# Nanobody design against a mycobacterial DUF732 protein

The target is a DUF732 domain-containing protein from Mycobacterium, possibly a single domain of it.

Target sequence: MSTAGVLSAPLAEADQADDAFIATLEQHGLIVTDTSAFIAMGRAACGRLDKGQTPVAAALSVARDSDLSPHEAGYFIASSINSYCPQHKNLLPRH

Starting nanobody, numbered sequentially like the target: QVQLVESGGGLVQPGGSLRLSCAASGFTVSDYSMGWFRQDPGKEREFVAALFWSDGSTAYADSVKGRFTISRDNAKNTLYLQMNNPKPEDTAVYYCARLPGDRKVILYSSIPYWGQGTQVTVSS

A model of the two together, with the target as the first chain:
Amino acid sequence: MSTAGVLSAPLAEADQADDAFIATLEQHGLIVTDTSAFIAMGRAACGRLDKGQTPVAAALSVARDSDLSPHEAGYFIASSINSYCPQHKNLLPRH
Amino acid sequence: QVQLVESGGGLVQPGGSLRLSCAASGFTVSDYSMGWFRQDPGKEREFVAALFWSDGSTAYADSVKGRFTISRDNAKNTLYLQMNNPKPEDTAVYYCARLPGDRKVILYSSIPYWGQGTQVTVSS
């Protein structure tokens, strides 16, 4: 098992979540050319849900404020929940 | 007939420089967002650089920022990748692509046109 490609980061718990977030988007074929901007958007999405926005409303806000289509924004919100605010997982659609 | 033909690859020393070209036909390069990607054997293609048509802005993978520059020459209908200070990890086949839109998020499966690739080898 090689550790060369794994970030060893005693001060980088946030970096691990950020790396996982971007990797999840890329696994679904979304190549993000501005990773820092999208990480900030993903973390901000959790704030919208904390304030009581529905995932649909949050996705529409993200689509309005970014290059994402409404469909892509829905996936983005789901990825944000899974990476940054798993307490909101009950808001994700089943099946 | 849209066609993209890369050239300029070859062997380069670490710390040297190399310029890749992508000659386009069947469309005007300044009307489209364009990108460079690269691929190691056995791996997925990875993003290197993009040039967005509407505002002329550029984006780069973190691993190449400050070393590589994407540009175009509209008179020659050609996209370039200037590779300064290449490192052994930059060894790959480099592809140019016409991107499907003008977005900072690129859906890989929707890229409609790719070149054939040009090999860059950075000696160690």
């Amino acid at each position: 098992m090689s550790t060369a490609g794994v970030l060893s980061a005693p001060l980088a718990e946030a970096d691990q979540a950020d790396d996982a977030f971007i990797a999840t988007l890329e696994q679904h074929g979304l190549i993000v050319t501005d990773t820092s901007a999208f990480i900030a958007m993903g973390r901000a999405a959790c704030g919208r849900l904390d304030k009581g926005q529905t995932p649909v409303a949050a996705a529409l806000s993200v689509a309005r404020d970014s290059d994402l289509s409404p469909h892509e924004a829905g996936y983005f919100i789901a990825s944000s929940i899974n990476s940054y605010c798993p307490q909101h997982k009950n808001l994700l659609p089943r099946h | 007939q849209v066609q993209l033909v890369e050239s300029g690859g070859g062997l380069v020393q670490p710390g040297g420089s190399l310029r890749l070209s992508c000659a386009a036909s069947g469309f005007t390069v300044s009307d489209y967002s364009m990108g460079w990607f690269r691929q190691d054997p056995g791996k997925e293609r990875e993003f290197v650089a993009a040039l967005f048509w509407s505002d002329g802005s550029t984006a780069y993978a973190d691993s190449v920022k400050g070393r590589f520059t994407i540009s175009r020459d509209n008179a020659k209908n050609t996209l370039y990748l200037q590779m300064n200070n290449p490192k052994p990890e930059d060894t790959a086949v480099y592809y140019c692509a016409r991107l499907p839109g003008d977005r900072k998020v690129i859906l890989y499966s929707s890229i409609p046109y790719w070149g054939q690739g040009t090999q860059v080898t950075v000696s160690s």

All structures, and all judgments of whether a change helps or harms binding, are computed rather than measured.

## Mutant 1: Glu103, Ala105, Asn106, Met108

Problem. The first parent, the starting nanobody, has no reliably modelled position on the target, so its contacts are unknown. What happens when its third binding loop, CDR3, takes glutamate in place of Arg103, alanine in place of Val105, asparagine in place of Ile106 and methionine in place of Tyr108?

Solution. The changes are predicted to be damaging. They reverse a charge and reduce hydrophobic surface, but the mutant's placement is also uncertain, so no contact explains the loss.

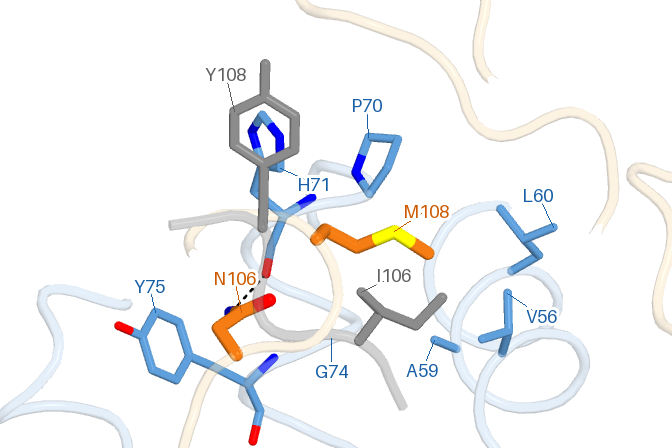
Met108 and Asn106 near target Leu60, Pro70 and Tyr75, with the parent laid onto the mutant's pose (old side chains gray, new ones orange, target residues blue). Each close-up shows one of several predicted models, with close polar atoms joined by dashes; only those that persist from model to model count as bonds in the text.

## Mutant 2: Leu103

Problem. What does leucine in place of Arg103, whose partners are unknown, do alone?

Solution. It is predicted to destabilize the complex. No dependable pose emerges, though losing the positive charge may matter on this acidic target.

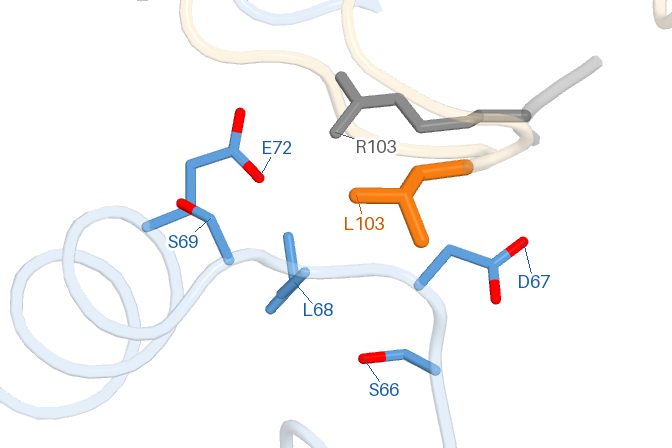
Leucine in place of Arg103, with target Ser66, Asp67 and Leu68.

## Mutant 3: Ser59, Thr106, Thr107, Pro108

Problem. The still unplaced parent takes serine in place of Ala59 in CDR2, threonine in place of both Ile106 and Leu107, and proline in place of Tyr108. How does it fare?

Solution. This combination is predicted to be damaging and remains unplaced. Three large hydrophobic side chains shrink together, so none can be singled out.

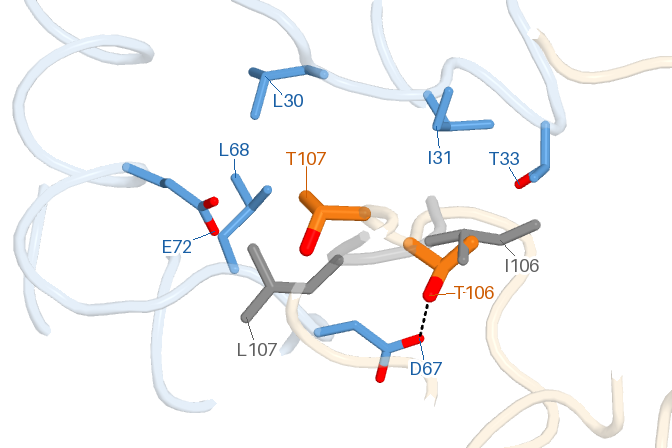
Thr106 and Thr107 near target Leu30, Ile31 and Glu72, with the parent laid onto the mutant's pose.

## Mutant 4: Arg104, Leu106, Lys108

Problem. With no parental contacts to go on, what follows from arginine in place of Lys104, leucine in place of Ile106 and lysine in place of Tyr108?

Solution. The mutant is predicted to destabilize the complex. Exchanging a ring for a charge is the sharpest chemical shift, but without a trustworthy pose the cause stays open.

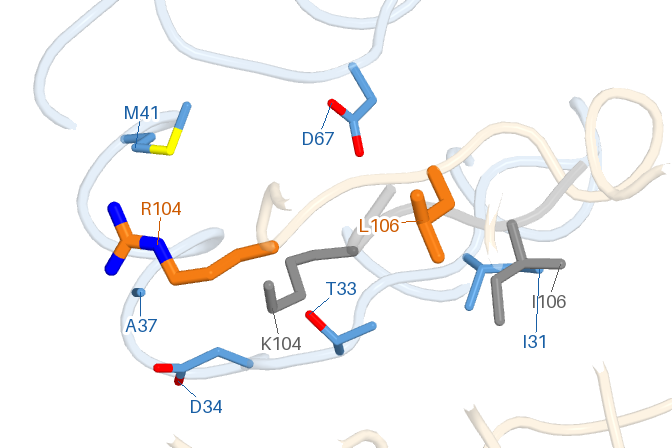
Arg104 and Leu106, with target Ile31, Thr33 and Asp34.

## Mutant 5: Arg107

Problem. Leu107 has no established partners. What is the effect of arginine in its place?

Solution. The change is predicted to be damaging, and docking stays uncertain. Extra positive charge apparently does not help just anywhere in the loop.

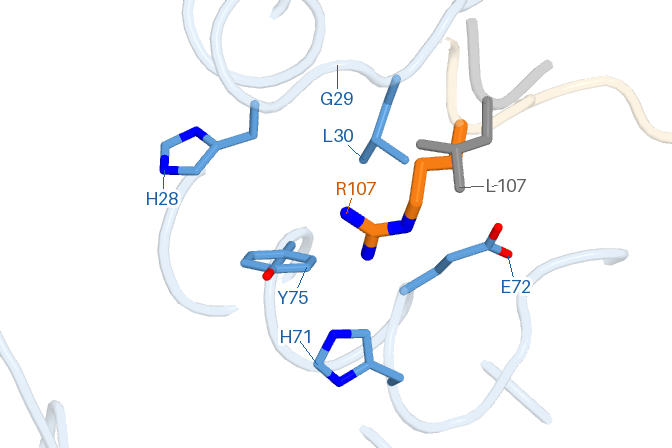
Arginine in place of Leu107, with target Leu30, His71 and Glu72.

## Mutant 6: Asn52, Val59, Pro103, Ile105

Problem. CDR2 takes asparagine in place of Phe52 and valine in place of Ala59, while CDR3 takes proline in place of Arg103 and isoleucine in place of Val105. None has known contacts. What results?

Solution. Together they are predicted to destabilize the complex. A ring and a charge disappear, but no reliable pose shows whether either matters.

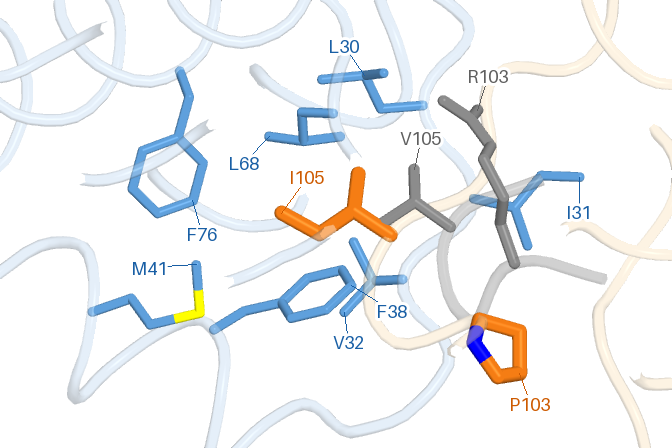
Ile105 and Pro103, with target Phe38, Met41 and Leu68.

## Mutant 7: Gln100, Lys103, Met105

Problem. Again without known contacts, how does the parent respond to glutamine in place of Pro100, lysine in place of Arg103 and methionine in place of Val105?

Solution. The set is predicted to be tolerated, leaving binding about level. The mutant has no settled position either, and the parent stays.

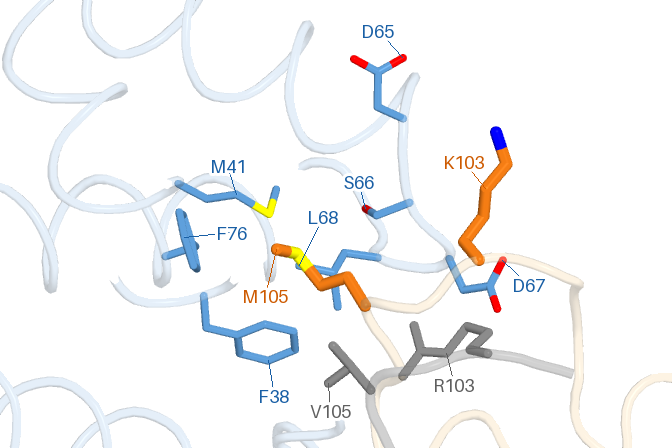
Met105 and Lys103, with target Phe38, Met41 and Asp67.

## Mutant 8: Met105, Met106, Asn110

Problem. What happens to the unplaced parent with methionine in place of both Val105 and Ile106, and asparagine in place of Ser110?

Solution. These changes are predicted to stabilize the complex greatly, and this mutant becomes the parent. A clear pose appears. Met105 nestles among target Leu30, Phe38, Met41, Ser66, Leu68 and Phe76, with a backbone-to-backbone hydrogen bond to target Asp67. Met106 lies against target Ile31 and pairs with its backbone, while Asn110 grazes target Asp67.

A long, flexible side chain plausibly suits the largely hydrophobic pocket around position 105. Yet mutant 7 carries Met105 without benefit, so the credit belongs to the combination.

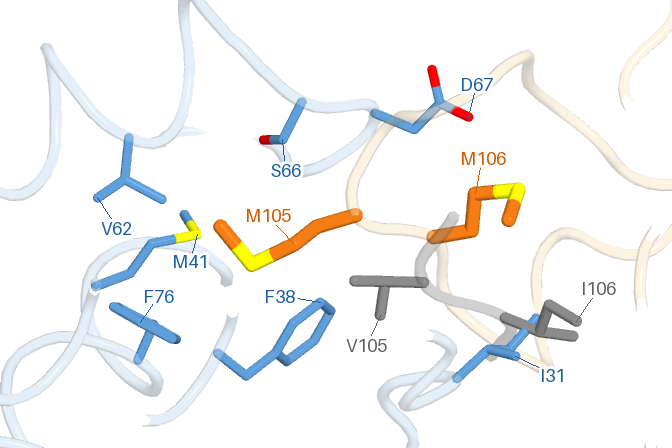
Met105 and Met106, with target Ile31, Phe38, Met41 and Phe76.

## Mutant 9: Tyr100, Trp105, Phe107

Problem. Pro100 brushes target Asp67, Met105 occupies the pocket, and Leu107 rests on target Gly29, Leu30, Leu68 and Glu72. What about tyrosine in place of Pro100, tryptophan in place of Met105 and phenylalanine in place of Leu107?

Solution. The trio is predicted to be severely damaging, and the pose is no longer dependable. Rigid rings may crowd sites that accept slimmer side chains.

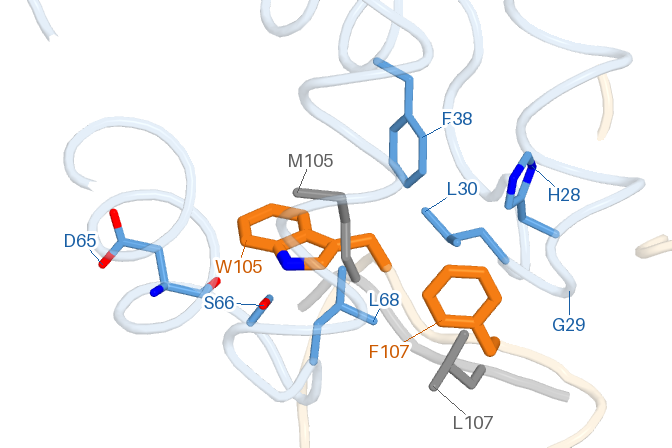
Trp105 and Phe107, laid onto the parent's pose, with target Leu30, Phe38 and Leu68.

## Mutant 10: Arg100, Gln105, Phe106

Problem. Pro100 skims target Asp67, Met105 sits in the pocket, and Met106 contacts target Ile31. What follows from arginine in place of Pro100, glutamine in place of Met105 and phenylalanine in place of Met106?

Solution. The mutant is predicted to destabilize the complex strongly and loses its defined placement. Glutamine resembles methionine in length, but burying its polar amide could be costly. The other changes may contribute.

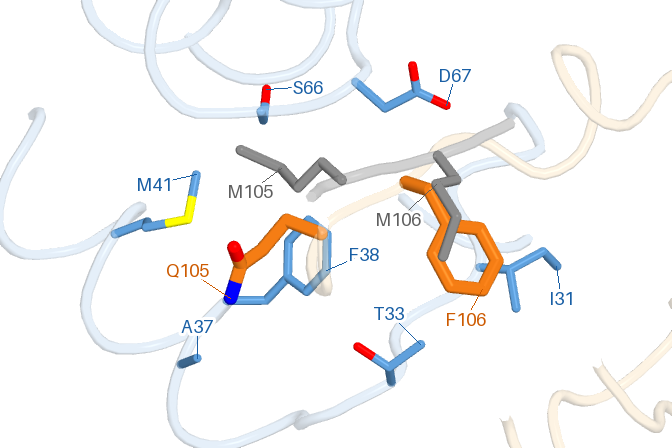
Gln105 and Phe106, with target Ile31, Phe38 and Met41.

## Mutant 11: Gln101, Tyr107, Pro108

Problem. Gly101's backbone hydrogen-bonds to target Asp67, and Leu107 touches target Leu30, Leu68 and Glu72. Tyr108 covers target Gly29, Leu30 and Ile31, pairing backbones with the glycine. What of glutamine in place of Gly101, tyrosine in place of Leu107 and proline in place of Tyr108?

Solution. Heavy damage is predicted, with no reliable pose. Replacing glycine and introducing proline both restrict the backbone, possibly disturbing its hydrogen bonds.

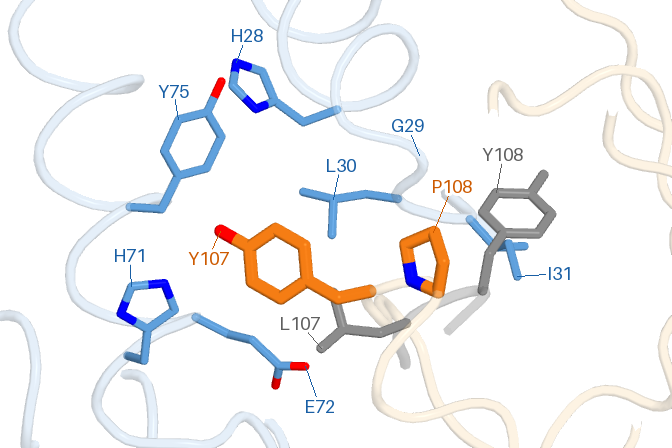
Tyr107 and Pro108, with target Gly29, Leu30 and Glu72.

## Mutant 12: Gln111

Problem. CDR3's Ile111 leans on target Ile31. What does glutamine in its place do?

Solution. This single change is predicted to destabilize the complex sharply, leaving the placement uncertain. Isoleucine probably supplies hydrophobic packing, or support for the loop, that an amide cannot.

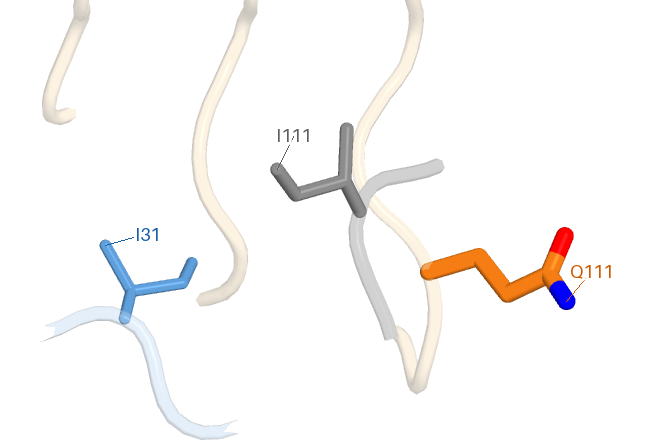
Glutamine in place of Ile111, laid onto the parent's pose, with target Ile31.

## Mutant 13: Ser59, Leu106, Ile110

Problem. Binder Ala59 meets target Thr33, Met106 meets target Ile31, and Asn110 just reaches target Asp67. How do serine in place of Ala59, leucine in place of Met106 and isoleucine in place of Asn110 fare?

Solution. They are predicted to be very damaging, and the clear pose disappears. Leucine's branching may fit poorly, or isoleucine may be unwelcome beside a carboxylate; the effects cannot be separated.

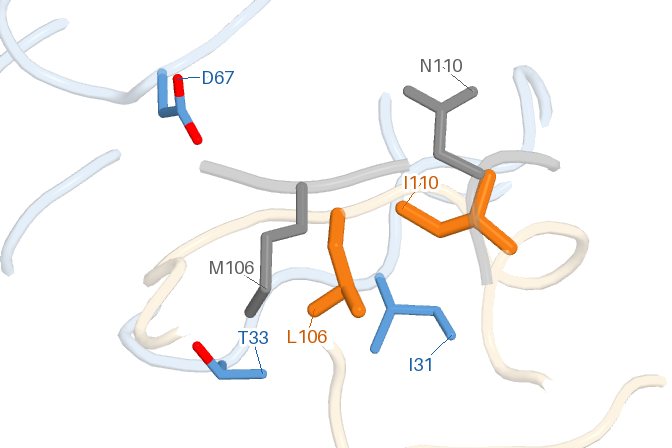
Leu106 and Ile110, with target Ile31, Thr33 and Asp67.

## Mutant 14: Arg101, Asp104, Leu111

Problem. Gly101 bonds through its backbone to target Asp67, Lys104 has no consistent partner, and Ile111 touches target Ile31. What results from arginine in place of Gly101, aspartate in place of Lys104 and leucine in place of Ile111?

Solution. The set is predicted to destabilize the complex greatly, with no settled pose. Lost glycine flexibility, a new acid near an acidic surface or altered packing could each be responsible.

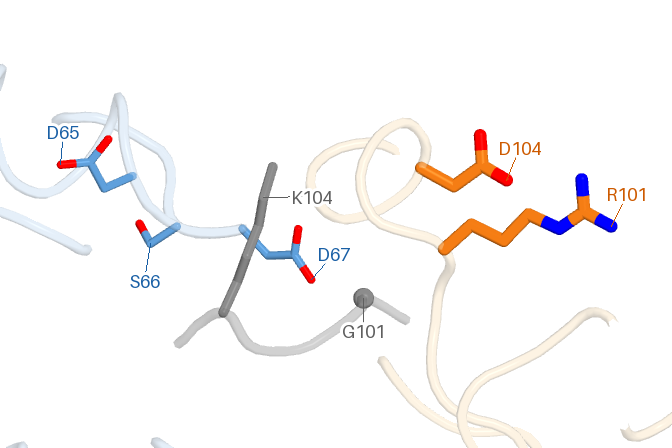
Asp104 and Arg101, laid onto the parent's pose, with target Asp65, Ser66 and Asp67.

## Mutant 15: Pro108

Problem. Tyr108 pairs backbones with target Gly29 and lies across target Gly29, Leu30 and Ile31. What does proline in its place do alone?

Solution. It is predicted to be severely damaging, and docking becomes uncertain. Proline lacks both a backbone NH and an aromatic ring, so it likely compromises pairing and packing together. This change could by itself account for mutant 11.

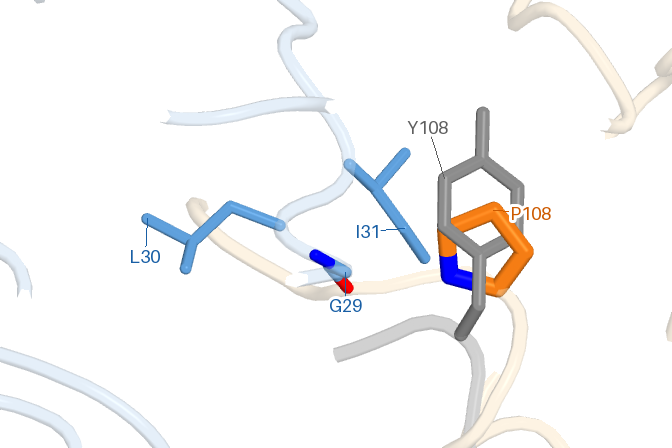
Proline in place of Tyr108, laid onto the parent's pose, with target Gly29, Leu30 and Ile31.

## Mutant 16: Lys103

Problem. Arg103 makes no lasting contact with the target. What is the effect of lysine in its place?

Solution. The change is predicted to be advantageous, and this mutant becomes the parent. Lys103 lies along target Asp65, Ser66 and Asp67, its backbone hydrogen-bonding to the last. Lysine keeps the positive charge, and its slimmer tip may settle more easily against this acidic stretch. Its presence in mutant 7 brings no net gain, so the benefit probably depends on the surrounding loop.

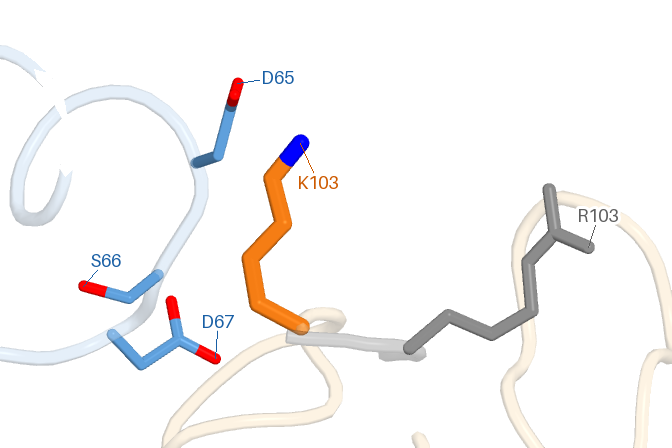
Lysine in place of Arg103, with target Asp65, Ser66 and Asp67.

## Mutant 17: Phe101, Glu102, Val107, Arg108

Problem. Gly101 now grazes target Asp67, to which Asp102's backbone bonds. Leu107 touches target Leu30, Leu68 and Glu72, and Tyr108 holds target Gly29, Leu30 and Ile31. What about phenylalanine in place of Gly101, glutamate in place of Asp102, valine in place of Leu107 and arginine in place of Tyr108?

Solution. This mutant is predicted to destabilize the complex strongly and cannot be reliably placed. Losing the tyrosine ring and the flexible glycine are plausible causes, neither isolated here.

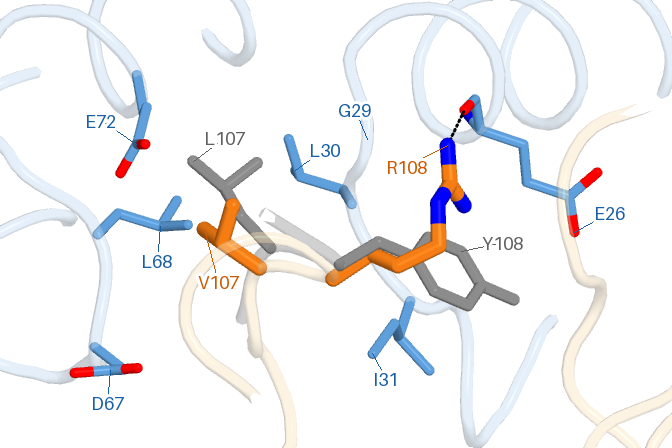
Val107 and Arg108, with target Leu30, Ile31 and Glu72.

## Mutant 18: Ile99, Gln100, Ser107, Asp112

Problem. In CDR3, Leu99, Pro100 and Pro112 lack steady target contacts, while Leu107 rests on target Leu30, Leu68 and Glu72. What follows from isoleucine in place of Leu99, glutamine in place of Pro100, serine in place of Leu107 and aspartate in place of Pro112?

Solution. The combination is predicted to stabilize the complex and becomes the parent. Ser107 hydrogen-bonds to target Glu72, Gln100 brushes target Asp67, and Ile99 and Asp112 make no steady contact. Elsewhere, Ser109 gains a hydrogen bond to target Glu72, and Asn110 one to the backbone of target Asp67.

There are costs: Asp102 comes near the like charge of target Asp67, Lys103 leaves target Asp65, Lys104 loses a salt bridge to target Asp34, and Met105 leaves target Leu30. The new hydrogen bonds may outweigh these, though removing two prolines could also help by reshaping the loop.

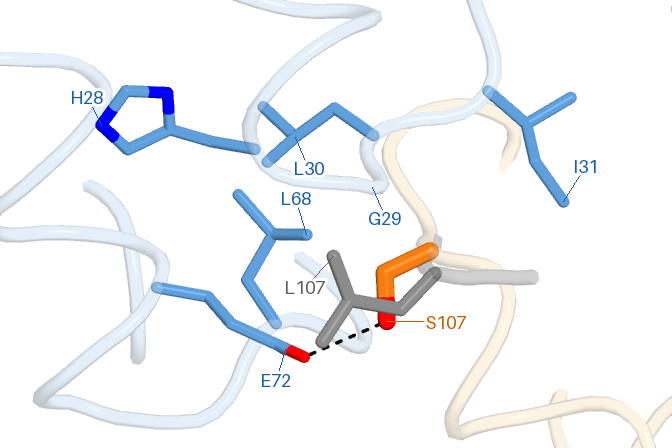
Serine in place of Leu107, with target Leu30, Leu68 and Glu72.

## Mutant 19: Thr106, Gly108, Arg111

Problem. Met106 and Tyr108 both lie against target Ile31 and pair backbones with target Ile31 and Gly29, respectively. Ile111 lightly touches target Ile31. What happens with threonine in place of Met106, glycine in place of Tyr108 and arginine in place of Ile111?

Solution. The changes are predicted to be highly damaging, leaving no dependable pose. Together they probably strip much of the hydrophobic cover from target Ile31.

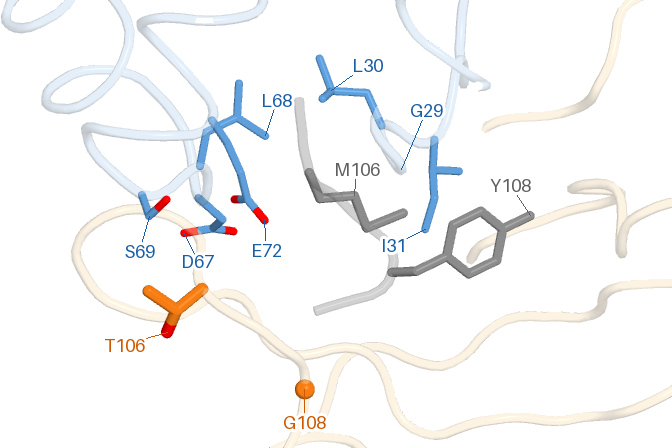
Thr106 and Gly108, laid onto the parent's pose, with target Gly29, Leu30 and Ile31.

## What this target wants from a binder

Mutant 18 is the best design overall, predicted to bind far better than the start. It accumulates the changes of mutants 8, 16 and 18.

Final sequence: QVQLVESGGGLVQPGGSLRLSCAASGFTVSDYSMGWFRQDPGKEREFVAALFWSDGSTAYADSVKGRFTISRDNAKNTLYLQMNNPKPEDTAVYYCARIQGDKKMMSYSNIDYWGQGTQVTVSS

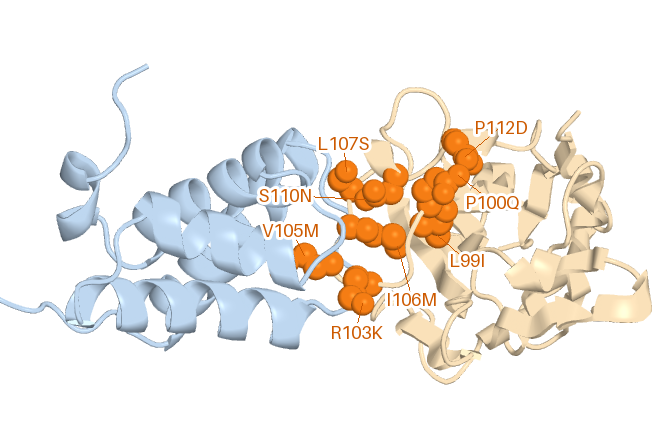
The whole final complex, with the target pale blue, the binder pale orange and side chains that differ from the start as orange spheres.

The predictions favor a CDR3 that places a flexible hydrophobic side chain, Met105, among target Phe38, Met41, Leu68 and Phe76. Backbone hydrogen bonds secure the loop: binder positions 102, 103 and 105 to target Asp67, 104 to target Thr33, 106 to target Ile31 and 108 to target Gly29.

They also favor hydrophobic cover for target Ile31, from Met106, Tyr108, Ile111 and framework Phe37 and Phe47. Binder Phe47 and Ala59 rest on target Thr33, and framework Asp62 hydrogen-bonds to target Thr35. The acidic rim is best met by lysine at 103, small hydroxyls at 107 and 109 facing target Glu72, and asparagine at 110 facing the backbone of target Asp67.

Proline at 108 and glutamine at 111 are the clearest things to avoid, each predicted to be very damaging alone. Leucine at 103 and arginine at 107 are disfavored in the starting design. Tryptophan or glutamine at 105, and replacements for Gly101, also fare badly, though only ever alongside other changes.